Swaps in a minibinder against a Sporomusaceae iron-sulfur protein

The target is an iron-sulfur protein from Sporomusaceae: MKRIWIDREKCLGCKSCELQCAIERDSVSKTLLGAVQETPKPMARVSVAGRTGRSFPLQCRQCQDAPCSRACPAGALQREPGTEVIFLDQAKCRGCWMCVMSCPFGVIVPSDTYKVAVKCDACIHREEPACVNACPTGALSQGDSADFQKILLKKRGRLALFALQNAEPGQVSLEFAGEDDKL

The starting binder is: QTYTLTANYRYDKEKGLWRLSVSQRNSEGKSIEALLEVRPRISDNGMEEFEVVMTLPDGRIFEFVIPFDVEDPKVKERFYHVISKRLRYLLN

Predicted starting complex, target first:
Amino acid sequence: MKRIWIDREKCLGCKSCELQCAIERDSVSKTLLGAVQETPKPMARVSVAGRTGRSFPLQCRQCQDAPCSRACPAGALQREPGTEVIFLDQAKCRGCWMCVMSCPFGVIVPSDTYKVAVKCDACIHREEPACVNACPTGALSQGDSADFQKILLKKRGRLALFALQNAEPGQVSLEFAGEDDKL
Amino acid sequence: QTYTLTANYRYDKEKGLWRLSVSQRNSEGKSIEALLEVRPRISDNGMEEFEVVMTLPDGRIFEFVIPFDVEDPKVKERFYHVISKRLRYLLN
């Protein structure tokens, strides 16, 4: 199965992935100018999180042991056998939001207007996902895990060093303001 | 409103995770405590993440992930900021 890879270091925070996903998956007009004027506004299935200079796209991970599928009492979240994509059958969705609350990444979105959940399906109907196609830097890209083996080894090396550098026991005390905490 | 978060942490090399004992107090003196197991990992799509299991004294368990950047000099502050936000919801 091809996966959508995230190279956080290339992310500009421009949100082109959000716009194109919303246009492709939720817009009536199917144009940028039309989509931004629609009510309700079209929903994206990808979200850019983080801060200026340290942004990254949040996207459905197509989990092997999917919490959303386990949590759905109506069987609306199904794995397609050929592609292994987990998709949401909205005809079976009861709007209970168990999948929304169970996703550890927060990427399943409730539609209160239609009372169904909205989830990324890896753009199974397209040759390339809309978010990948829209990304100007390749921060979002698609490939098999073997295509990214060298990147994974480098990341694991950095992670191992981080763990060693933080292996000493210790204590912290921090104070936070309560309202507008952006990271 | 302000929140004071105190954490004692240690790294468990055999399991590859940090164990944290966390306490947070608000400005009214109300507090909540939690034990955390924090495992760093690389996700299936290449993201660096902390995998967090938070256990409350009453036995409730919350599981979530926190994306991070190992090169960010503020990575620890950002981690505790997310933990603080989660604990605030549980205080009130």
């Amino acid at each position: 199965m091809k996966r959508i890879w995230i190279d956080r270091e290339k992310c500009l925070g421009c949100k082109s992935c959000e716009l194109q996903c919303a246009i492709e998956r939720d817009s009536v007009s199917k144009t940028l100018l039309g989509a931004v004027q629609e009510t309700p506004k079209p929903m994206a299935r990808v979200s850019v999180a983080g801060r200026t200079g340290r942004s990254f796209p949040l996207q459905c991970r197509q989990c092997q042991d999917a919490p959303c599928s386990r949590a759905c009492p109506a069987g609306a979240l199904q794995r397609e056998p050929g592609t292994e994509v987990i998709f949401l059958d909205q005809a079976k969705c009861r709007g209970c939001w168990m999948c929304v609350m169970s996703c550890p990444f927060g990427v399943i979105v409730p539609s209160d207007t239609y009372k169904v959940a909205v989830k990324c399906d890896a753009c199974i109907h397209r040759e390339e996902p809309a978010c990948v196609n829209a990304c100007p830097t390749g921060a979002l890209s698609q490939g098999d895990s073997a295509d990214f083996q060298k990147i994974l080894l480098k990341k694991r090396g950095r992670l191992a060093l981080f763990a060693l550098q933080n292996a000493e026991p210790g204590q912290v005390s921090l104070e936070f303001a309560g309202e507008d905490d952006k990271l | 409103q302000t929140y004071t978060l105190t954490a004692n942490y240690r790294y468990d090399k055999e399991k590859g995770l940090w164990r944290l004992s966390v306490s947070q107090r608000n400005s009214e003196g109300k507090s909540i405590e939690a034990l955390l197991e924090v495992r760093p990992r690389i996700s299936d799509n290449g993201m660096e993440e902390f995998e967090v299991v938070m256990t409350l004294p009453d036995g409730r368990i919350f599981e979530f992930v926190i994306p991070f950047d190992v090169e960010d000099p503020k990575v620890k502050e950002r981690f505790y900021h997310v933990i603080s936000k989660r604990l605030r919801y549980l205080l009130n």

All structures and changes in binding described here are predicted, not measured.

Mutant 1. The binder takes two swaps, I to V at position 42 and M to L at position 47. From neighbouring strands, I42 touches target K155 and L159, and M47 touches target I6 and F56. The mutant is predicted to be affinity-enhancing and replaces the starting binder as the reference. V42 now meets target K155 and R156, L47 keeps only I6, and binder V65 gains a backbone hydrogen bond to target P104. The shorter side chains may let the sheet settle closer.

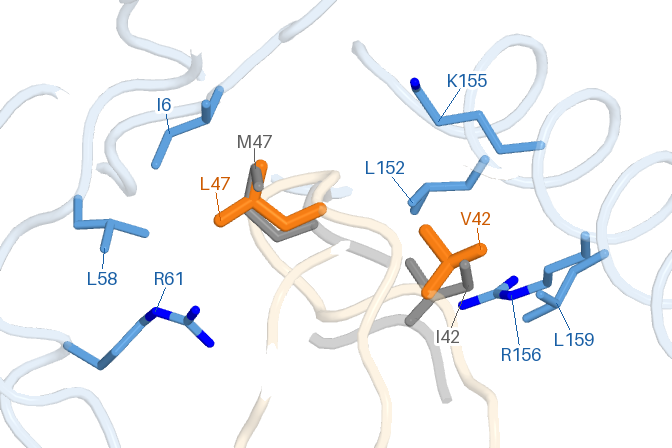
I to V at position 42 and M to L at position 47 near target I6, K155 and R156, with old side chains gray, new ones orange and target residues blue. In every panel, a dashed line is a polar contact in that particular model; some don't hold up in repeat predictions, and the text doesn't count them.

Mutant 2. The swaps are V to I at position 42, V to A at 75 and R to K at 78. V42 contacts target K155 and R156; in the binder's helix, V75 touches target F162 and R78 touches target R51. This binder is expected to grip far more loosely than the reference. I42 regains target L159, but neither helix position keeps a steady contact, a loss that probably outweighs the gain.

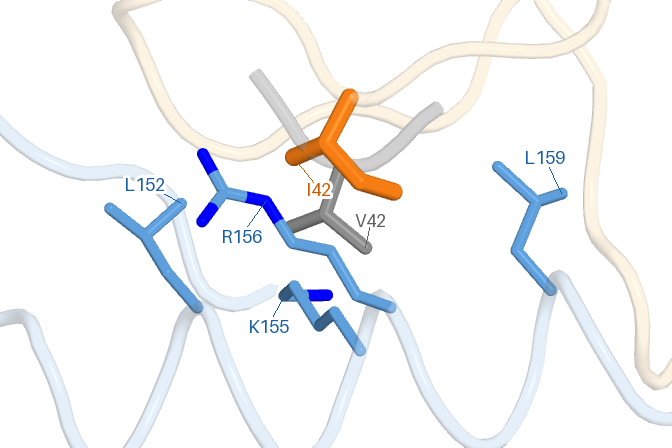
V to I at position 42, with target K155, R156 and L159.

Mutant 3. E to Q at position 49 accompanies F to L at 68. Strand residue E49 forms a salt bridge with target R61, and loop residue F68 rests against target L159 and F162. What the pair does, in the prediction, is reduce binding. Both keep their partners, but Q49 offers only a neutral hydrogen bond and L68 a smaller nonpolar surface; either could account for the loss.

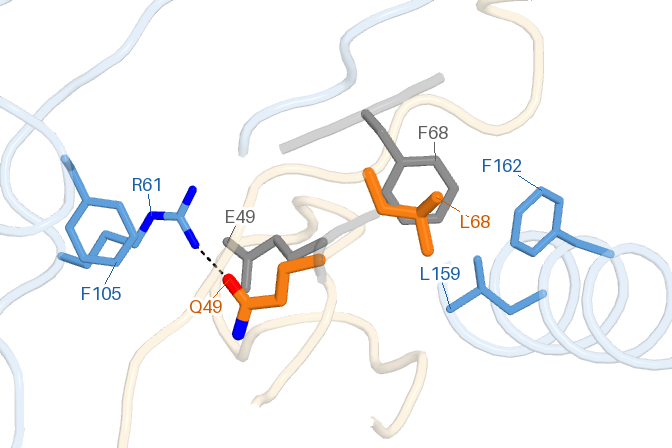
E to Q at position 49 and F to L at 68, with target R61, L159 and F162.

Mutant 4. The swaps are L to W at position 5, A to W at 7 and E to D at 49. In the first strand, L5 and A7 pair through their backbones with target L174 and V172, while E49 bridges to target R61. In short, worse binding is predicted. These bonds persist and W5 reaches target F176, but binder E48 loses its salt bridge to target R8. The bulky rings or the shorter acid may shift the sheet.

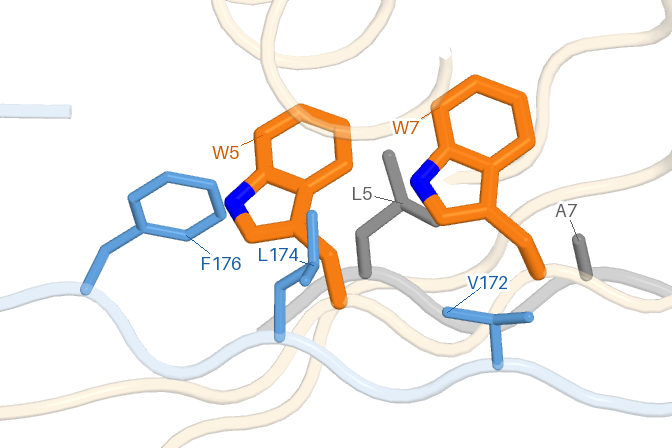
L to W at position 5 and A to W at 7, with target V172, L174 and F176.

Mutant 5. V to I at position 42 and R to K at 78 now join V to P at 65. V42 touches target K155 and R156, R78 touches target R51, and strand residue V65 contacts target F105 and bonds to P104. Computed binding comes out weaker than for the reference. P65 touches both partners but, lacking an amide hydrogen, cannot donate the backbone bond. That may matter, as may K78 losing target R51.

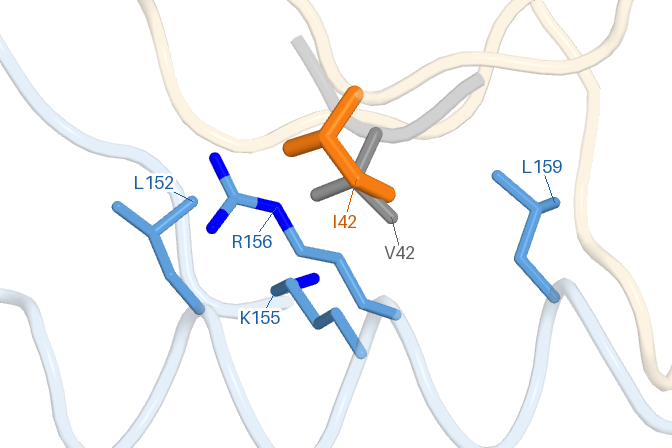
V to I at position 42, with target L152, K155 and L159.

Mutant 6. The swaps are Y to F at position 11 and D to R at 72. Strand residue Y11 lies against target A163 and A167, and loop residue D72 forms salt bridges with target R51 and R54. The prediction classes this mutant as strongly affinity-lowering. F11 keeps both alanines, whereas R72 forfeits both bridges and binder D69 loses its own to target R54. Placing a positive charge among arginines is the likely fault.

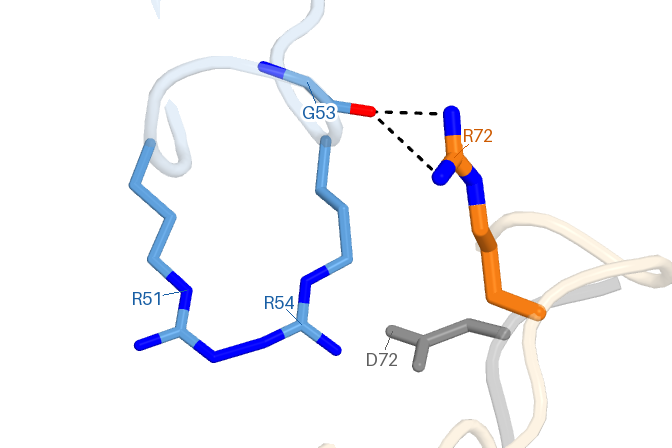
D to R at position 72, with target R51 and R54.

Mutant 7. A to S at position 7 comes with Y to V at 11. A7 pairs with target V172, and Y11 covers target A163 and A167. The binder is expected to grip about as tightly as the reference, which stays unchanged. S7 preserves the pairing, as suits a backbone interaction. V11 retains only target A167, suggesting that the ring is dispensable.

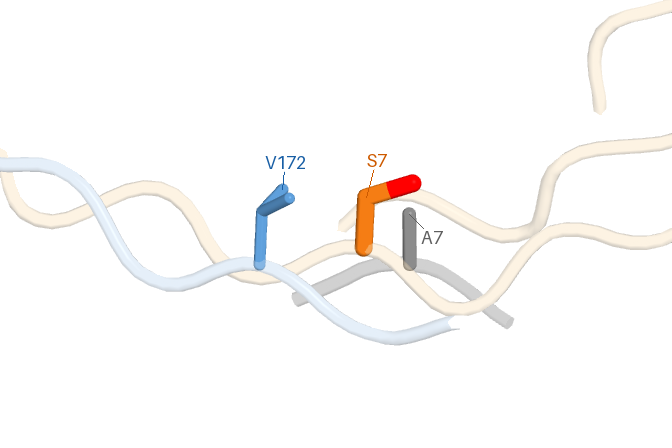
A to S at position 7, with target V172.

Mutant 8. Three strand swaps are made: T to F at position 6, Y to F at 11 and S to G at 43. T6 touches target S173, Y11 touches target A163 and A167, and S43 grazes target R61 and L152. Their predicted effect is to boost binding, and this mutant becomes the reference. All three keep the same partners, while binder L47 gains target F56. The contacts do not clearly explain the improvement.

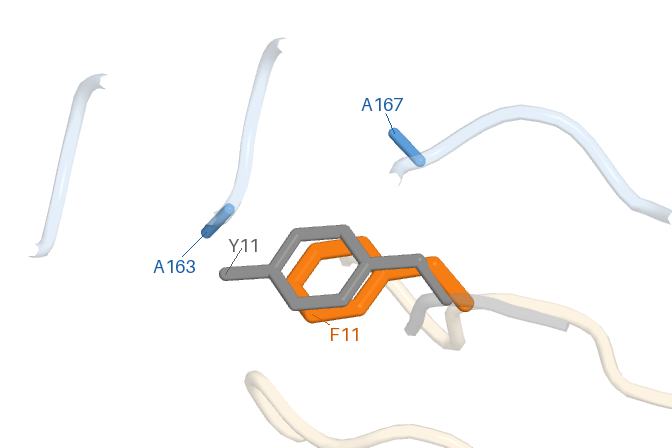
Y to F at position 11, with target A163 and A167.

Mutant 9. The swaps are E to R at position 71, D to E at 72 and R to Y at 88. Loop residue E71 bridges to target R158 near target E9, D72 bridges to target R51, and helix residue R88 bonds to the backbone of target G178. The short forecast is worse binding. All three attractions disappear, probably costing more than is gained by removing an acid from beside target E9.

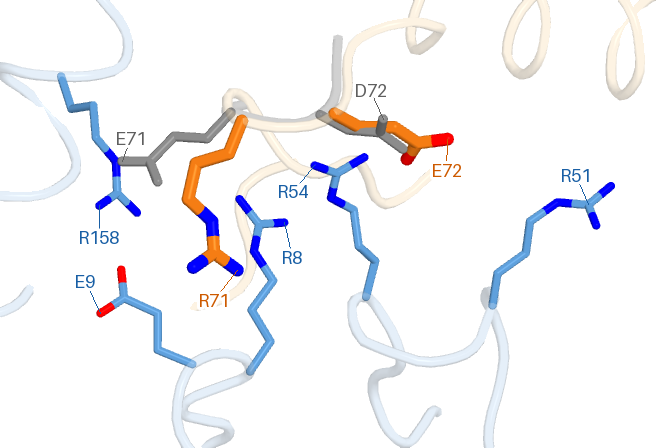
E to R at position 71 and D to E at 72, with target E9, R51, R54 and R158.

Mutant 10. This combines N to Y at position 45, F to L at 68 and E to R at 77. Loop residue N45 pairs with the backbone of target I6 and touches R61, F68 contacts target L159 and F162, and helix residue E77 skims target F176. Modelled binding comes out far weaker than for the reference. Y45 and R77 add hydrogen bonds to the target backbone, but L68 leaves both nonpolar partners. Lost packing or a crowded loop may be responsible.

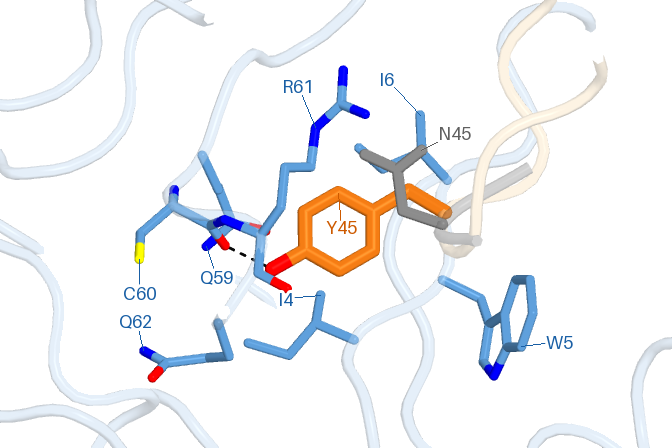
N to Y at position 45, with target I6 and R61.

Mutant 11. The swaps are Y to G at position 9 and V to T at 42. Y9 lies along target P169, G170 and Q171, with a backbone bond to G170; V42 touches target K155 and R156. The mutant is predicted to be sharply affinity-lowering. G9 loses the bond and nearly all contact, while T42 meets target L152 and K155. Glycine plausibly loosens the first strand as well as removing the ring.

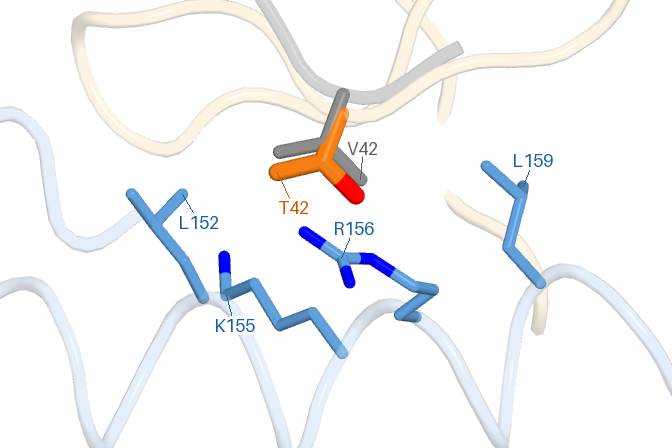
V to T at position 42, with target L152, K155 and R156.

Mutant 12. E to D at position 48 accompanies H to L at 81. Strand residue E48 bridges to target R8 and K155, and helix residue H81 touches target F176, D181 and L183. The expected grip is about as tight as that of the reference, which is retained. D48 keeps only the K155 bridge, and L81 keeps all its neighbours, suggesting that filling this space matters more than histidine's polarity.

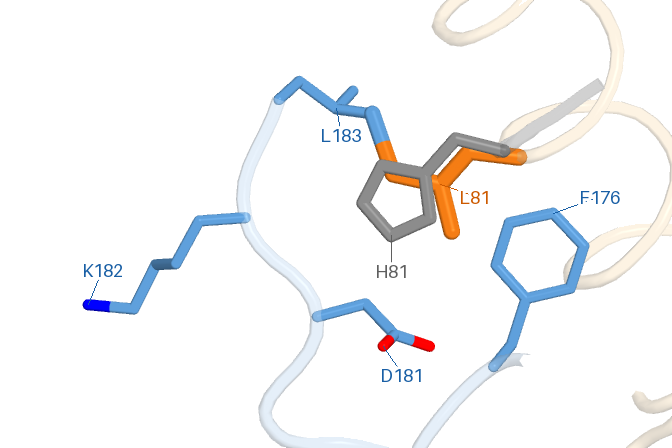
H to L at position 81, with target F176, D181 and L183.

Mutant 13. The swaps are F to I at position 64 and S to Y at 84. Strand residue F64 just brushes target P104, and helix residue S84 touches target F176. What they do, as computed, is boost binding, making this the new reference. I64 remains marginal, but Y84 lies against target F176 and hydrogen-bonds to target D181 and the G178 backbone. Its reach and hydroxyl offer a plausible explanation, though neither swap is tested alone.

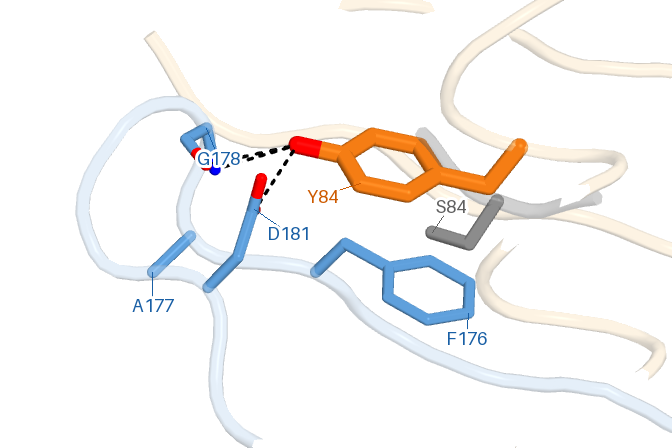
S to Y at position 84, with target F176, G178 and D181.

Mutant 14. N to L at position 45 comes with I to K at 64. N45 contacts target I6 and R61, while I64 hardly reaches target P104. In brief, much worse binding is expected. L45 keeps the backbone bond and K64 stays peripheral, but binder D44 loses its bridge to target R3, and binder E63 leaves target P104. Leucine may suit this polar loop poorly, or lysine may be unwelcome near a basic surface.

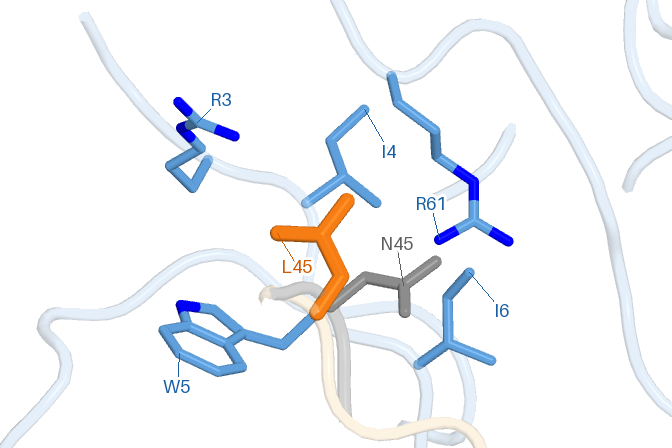
N to L at position 45, with target R3, I6 and R61.

Mutant 15. The swaps are D to G at position 44 and N to E at 45. D44 bridges to target R3 and R61, and N45 pairs with target I6. Predicted binding comes out far weaker than for the reference. E45 bridges to target R61, but the backbone pairing and both D44 bridges vanish. Moving the acid along the loop apparently cannot replace the original geometry.

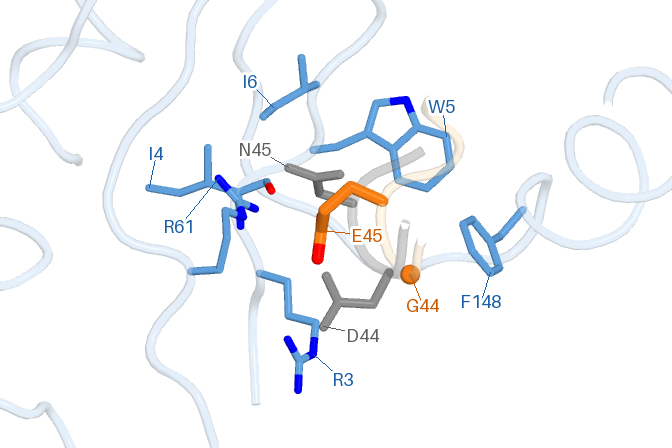
D to G at position 44 and N to E at 45, with target R3, I6 and R61.

Mutant 16. The swaps are A to V at position 7, N to D at 45 and H to L at 81. A7 pairs with target V172, N45 contacts target I6 and R61, and H81 touches target F176 and D181. The mutant is predicted to be strongly affinity-lowering. No reliable bound arrangement emerges, so contacts cannot explain the loss. The earlier tolerance of L81 tentatively points to the other swaps.

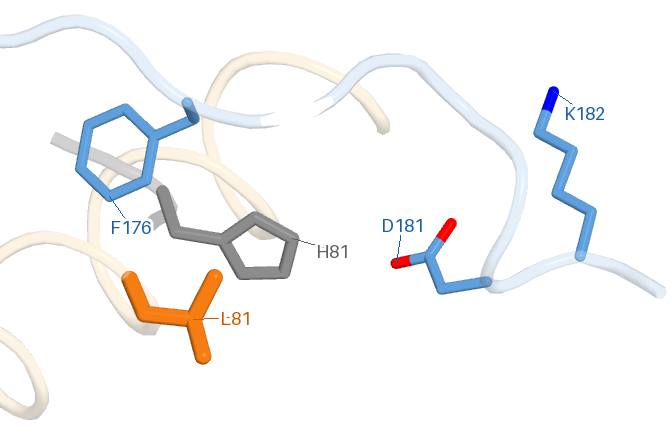
H to L at position 81, with target F176 and D181.

The best design is mutant 13, which also carries the swaps of mutants 1 and 8. Its interface is confidently modelled, and it is predicted to bind far better than the starting binder: QTYTLFANYRFDKEKGLWRLSVSQRNSEGKSIEALLEVRPRVGDNGLEEFEVVMTLPDGRIFEIVIPFDVEDPKVKERFYHVIYKRLRYLLN

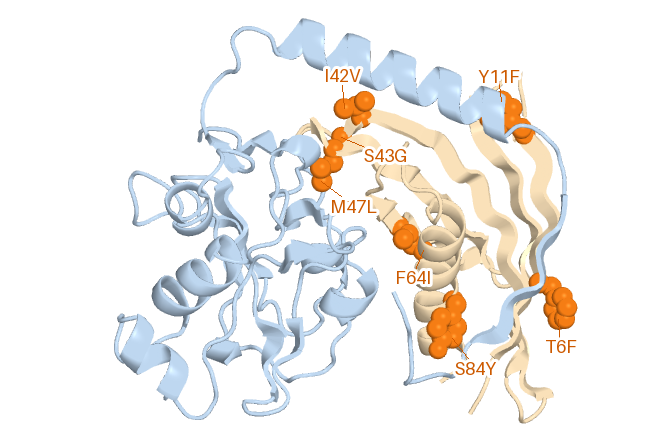
The final complex, with the target pale blue, the binder pale orange and side chains that differ from the start as orange spheres.

Because the swaps come in groups, preferences at single positions remain inferences. The predictions favor a binder whose first strand pairs with target G170 to F176, with Y9 retained and some latitude at positions 7 and 11. They favor nonpolar side chains against the target helix, with compact V42 near target K155, and W18, F68 and V75 around target F162. Acids at binder positions 44, 48, 49, 69, 71 and 72 complement the target's arginines. Binder N45 and V65 supply backbone bonds, and Y84 adds a ring and hydroxyl beside target F176 and D181. The predictions argue against positive charge at 71 or 72, proline at 65, glycine at 9 or 44, paired tryptophans at 5 and 7, and smaller side chains at 68 or 75. Every mutant that replaces N45 is predicted to bind far worse.